# Side-chain replacements in a minibinder against a shiitake protease inhibitor

A loop arginine, able both to pair with an acid and to lie against nonpolar side chains, marked the modelled binding site on the serine protease inhibitor from *Lentinula edodes*. All structures and outcomes described here were predicted computationally, and none was measured.

Target sequence: SLETGRYLIHNGNNIVSRNLAEDRSLNPKRIVLLEPTDKIQLTWIIEKSGDEYILNNRGAPTAHIEDHVFALLIHQEGATKWSIEAVPRHGRNAYIIKGSDGKGWVAPDKAGEQIIYRTLIVGPSEPPTFPLNQVFQIIKLE

Starting 64-residue minibinder: NKRERAEKILEVIVEIARKLPVSKYGFFHYLKLLKEEGREEEALLIIEDNIEELEKYIEEVKKQ

Initially, binder helix 3 met target Arg24 through Leu45, Ile46, Asp49 and Asn50, then ran past target Leu26 to Ile74 and His75. Binder helix 2 contacted target Leu26, Arg58, Gly59, Leu73 and Gln76. Each mutant was built from, and compared with, the current lead. All replacements were in the binder.

## 1. Y30D/E53Q

Y30D/E53Q came out ahead in the prediction and became the current lead. Binder Tyr30 had rested against target Arg58 and Gly59, whereas Asp30 found no stable partner. Binder Gln53 retained the glutamate's contact with target Leu26, where a neutral amide may fit better. Helix 2 lost other contacts, while binder Ser23, in the preceding loop, engaged target Ile45, Glu47 and Ala60. Neither replacement could be credited alone.

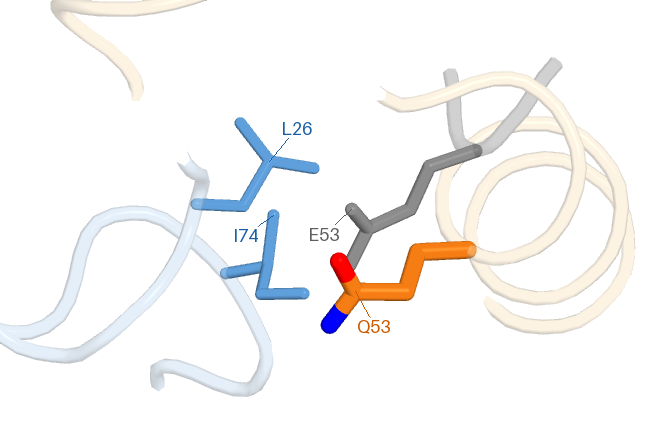
E53Q, with the old side chain in gray, the new one in orange, and target Leu26 and Ile74 in blue. Here and below, any dashes link polar atoms that lie close in one sampled model; the text follows the consensus of the predictions, so the two can differ.

## 2. V22T/I46S

V22T/I46S left predicted affinity essentially unchanged and was not retained. Before and after, binder loop position 22 only grazed target Gly59, and helix 3 position 46 only grazed target Arg24. These polar replacements probably had little hydrophobic contact to disrupt.

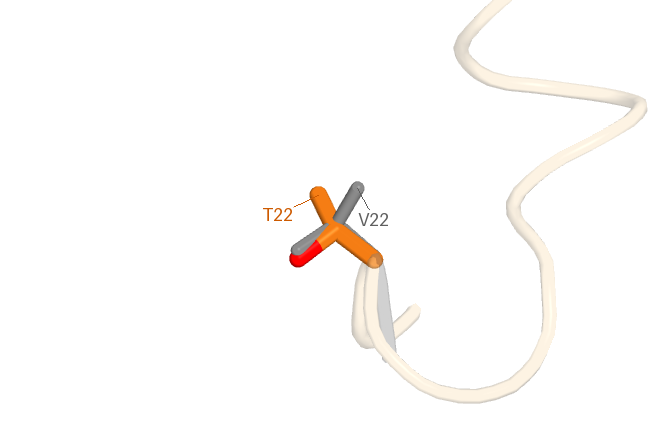
V22T, with no target residue near enough to be drawn.

## 3. Y25S/Y57D

Y25S/Y57D was strongly disfavored by the calculation, which could no longer place the binder reliably. Binder loop residue Tyr25 had lain against target Gln76, while Tyr57 in helix 3 had covered target Ile74 and His75 and hydrogen-bonded to Gln76. Short polar side chains presumably could not stand in for one or both rings.

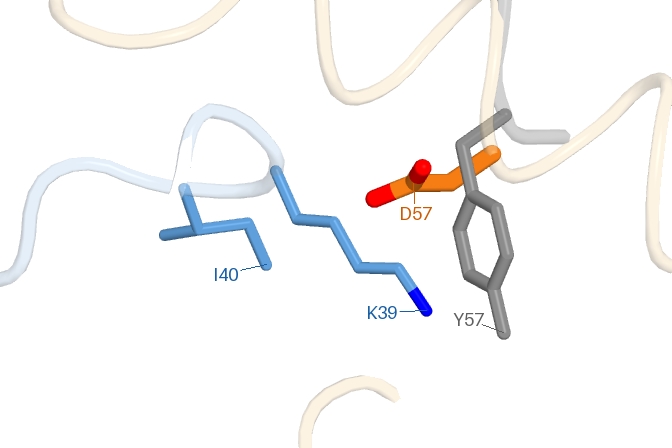
Y57D with target Lys39 and Ile40, the old binder superimposed on the new pose.

## 4. L45Y/E60L

L45Y/E60L came out about level in the prediction, so the current lead stood. Binder position 45 bonded to target Arg24 through its backbone, which tyrosine preserved. Farther along helix 3, Leu60 merely brushed target His75, where Glu60 had formed a hydrogen bond, suggesting that this bond was dispensable.

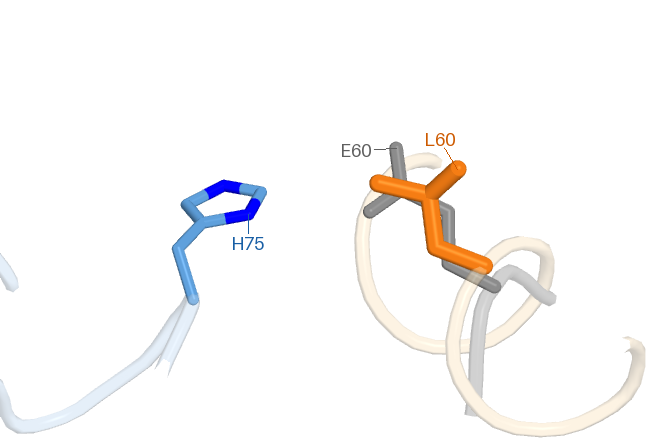
E60L beside target His75.

## 5. K8E/L45D

With K8E/L45D, the modelled interaction held roughly steady, and neither replacement was kept. Binder position 8, in helix 1, had no lasting target contact with either charge. Binder Asp45 maintained the backbone bond to target Arg24, which may explain why aliphatic, aromatic and acidic residues were all tolerated there.

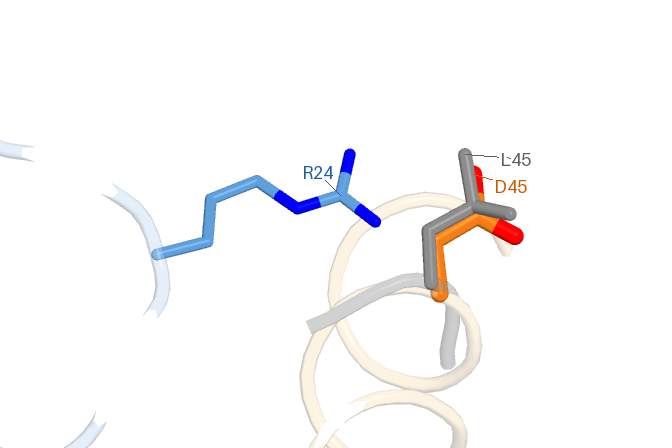
L45D beside target Arg24.

## 6. L33Q/I46Y

Predicted affinity rose slightly with L33Q/I46Y, and both replacements were carried forward. Binder position 33, in helix 2, stayed out of the interface. Binder Tyr46 settled against target Arg24, which isoleucine had scarcely reached, and the broad surface a ring offers arginine plausibly helped. Binder Tyr25 also gained a backbone bond to target Gly59, although binder Glu60 lost its bond to target His75.

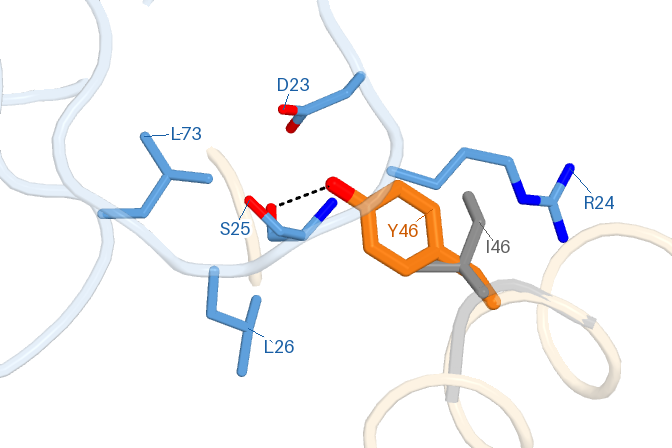
I46Y among target Asp23, Arg24, Ser25, Leu26 and Leu73.

## 7. V22L/N50I

V22L/N50I fell far behind in the prediction and yielded no dependable complex. Binder Val22 had been marginal to the interface, but Asn50 in helix 3 had hydrogen-bonded to the backbone of target Arg24 and leaned on target Leu26. An isoleucine side chain cannot form that bond, making N50I the likelier cause, though an effect of Leu22 was not excluded.

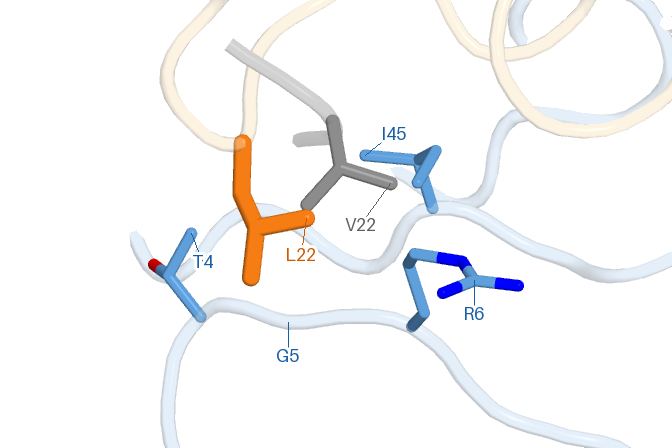
V22L with target Thr4, Gly5, Arg6 and Ile45, the old binder overlaid on the new pose.

## 8. V14I/K24S

The modelled interaction got stronger with V14I/K24S, which became the current lead. Binder Ser24 gave up the lysine's salt bridge to target Glu47 but kept its contact with target Pro61 and backbone bond to target Gln76. Binder Asp30 now paired with target Arg58, and binder Glu60 again bonded to target His75. A smaller loop residue may have improved the fit, although Ile14, without steady target contact in helix 1, could have acted through the binder's fold.

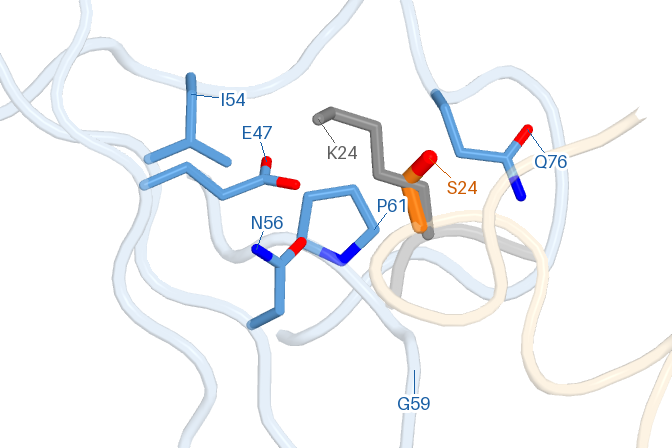
K24S among target Glu47, Ile54, Asn56, Gly59, Pro61 and Gln76.

## 9. G26K/N50V

Predicted affinity fell sharply with G26K/N50V, and the binder's placement became uncertain. Gly26, in binder helix 2, had bonded backbone to backbone with target Gly59, an approach that probably left little room for lysine. Valine also removed the binder Asn50 amide that had held the backbone of target Arg24. Either change might have sufficed.

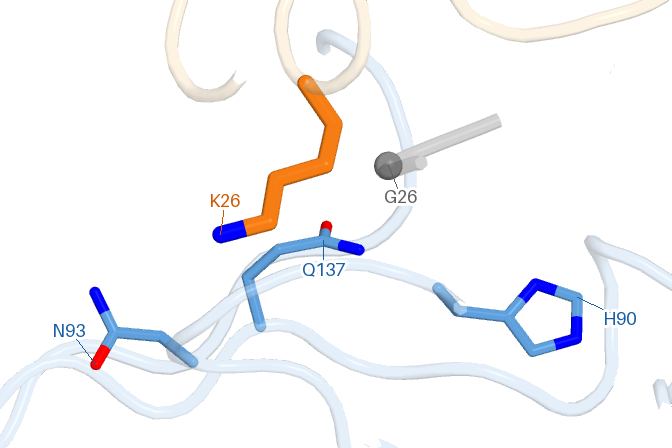
G26K with target His90, Asn93 and Gln137, the old binder superimposed on the new pose.

## 10. D30Y/R39N

The calculation heavily disfavored D30Y/R39N. Restoring binder Tyr30 exchanged the salt bridge to target Arg58 for a glancing contact, and the binder loop before helix 2 lost its packing against target Ile45 and Pro61. Binder position 39, in another loop, had no steady partner either way, so the missing acid seemed the more direct explanation.

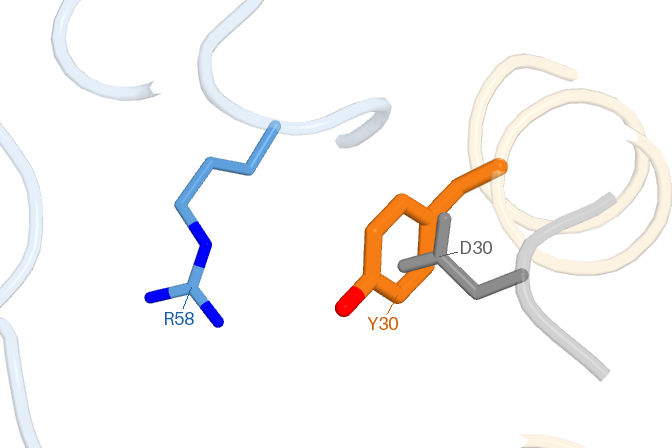
D30Y beside target Arg58.

## 11. S24L/Y46W

S24L/Y46W made the modelled interaction much weaker, leaving no trustworthy arrangement of the chains. Binder Ser24 had sat against target Pro61, and binder Tyr46 had both covered target Arg24 and hydrogen-bonded to the backbone of target Ser25. Branched leucine may have crowded the loop, or tryptophan, bulkier and lacking a hydroxyl, may have fitted poorly.

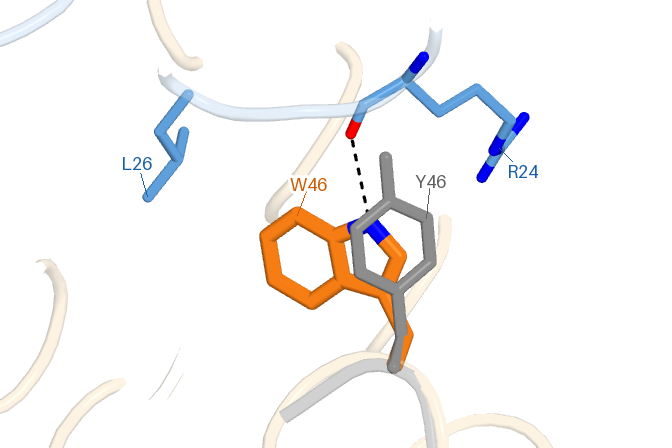
Y46W with target Arg24 and Leu26, the old binder overlaid on the new pose.

## 12. S24H/D49W

S24H/D49W came out far behind in the prediction. Binder His24 added a hydrogen bond to target Glu47, but Trp49 in helix 3 only lay against target Arg24, where aspartate had formed a salt bridge. The bridge from binder Asp30 to target Arg58 also disappeared. The new contacts apparently did not compensate for losing charge pairing at both arginines.

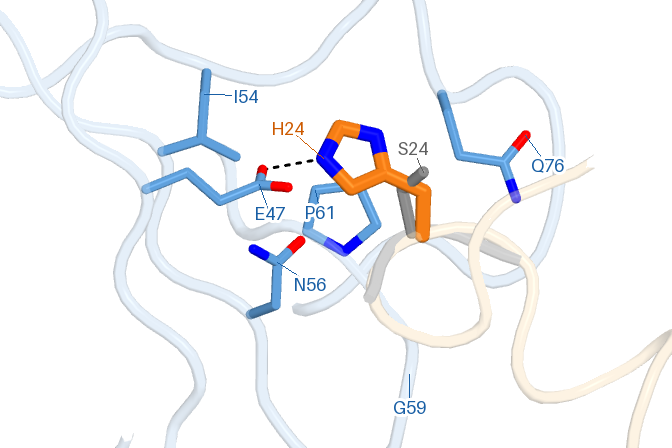
S24H among target Glu47, Ile54, Asn56, Gly59, Pro61 and Gln76.

## 13. S23V/Y46I

With S23V/Y46I, predicted affinity fell steeply. Binder Val23 touched target Ile45, Glu47 and Asn56 but lacked serine's hydrogen bond to Glu47, and its loop neighbors lost contacts with target Gly59, Pro61 and Gln76. Binder Ile46 still met target Arg24 but made no bond to target Ser25. Since introducing Tyr46 had accompanied only a slight gain, Val23 was perhaps the costlier replacement.

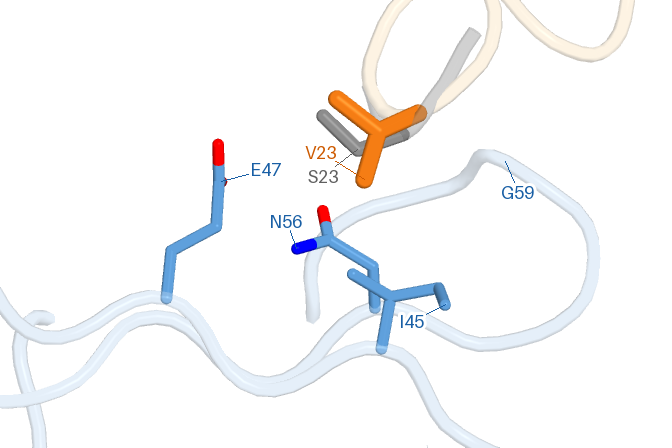
S23V among target Ile45, Glu47, Asn56 and Gly59.

## 14. S23Y/Y25L

The modelled interaction got weaker with S23Y/Y25L, and the current lead was retained. Binder Tyr23 rested on target Ile45 and Glu47 without reproducing serine's hydrogen bond. Binder Leu25 stayed against target Gln76, but its backbone bonded there instead of to target Gly59. Binder Ser24 lost its contacts, again suggesting a poorly seated loop.

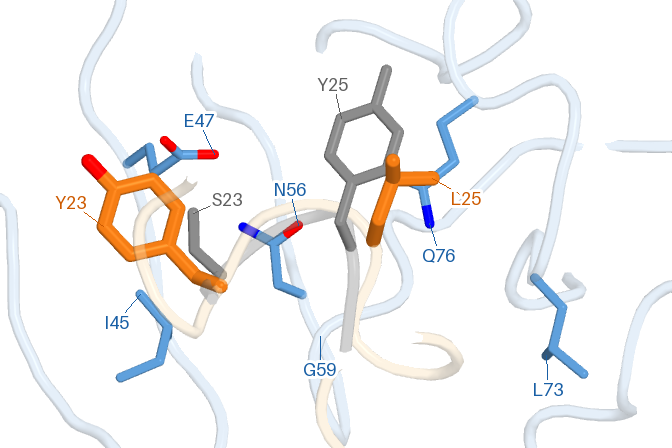
S23Y/Y25L among target Ile45, Glu47, Asn56, Gly59, Leu73 and Gln76.

## Final design and site preferences

Mutant 8, carrying V14I/K24S/Y30D/L33Q/I46Y/E53Q in total, was the best design and came out far ahead of the start, with a confidently predicted interface.

Final sequence: NKRERAEKILEVIIEIARKLPVSSYGFFHDLKQLKEEGREEEALLYIEDNIEQLEKYIEEVKKQ

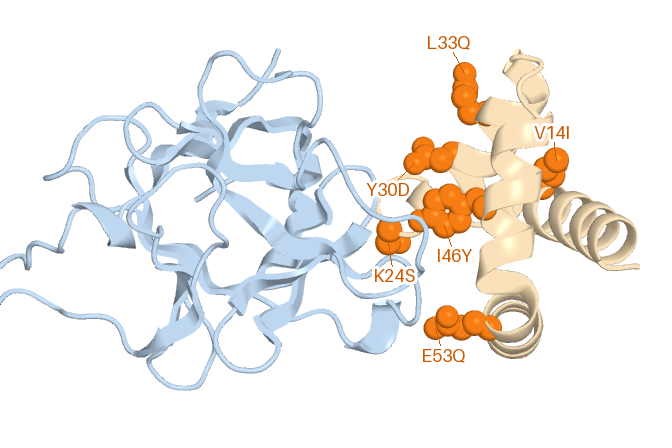
The final complex, with the target in pale blue, the binder in pale orange, and side chains differing from the start as orange spheres.

Because replacements came in pairs, preferences at single positions remained inferences. Around target Arg24 to Leu26, the predictions favored a binder with an acid at 49, a hydrogen-bonding amide at 50 and, more modestly, tyrosine at 46, while binder Phe27, Gln53 and Leu54 covered target Leu26. Opposite target Arg58, they favored an acid at 30. In the binder loop and the start of helix 2, they favored a small hydroxyl at 23 for target Glu47, serine at 24, and glycine at 26 for a close approach to target Gly59. Binder tyrosines at 25 and 57 suited target Ile74 to Gln76.

Binder positions 8, 45 and 60 tolerated the replacements tried. The predictions argued against removing the rings at 25 and 57 together, adding bulk at 24 or 26, or trading the polar bonds at 23, 30, 49 and 50 for nonpolar surface.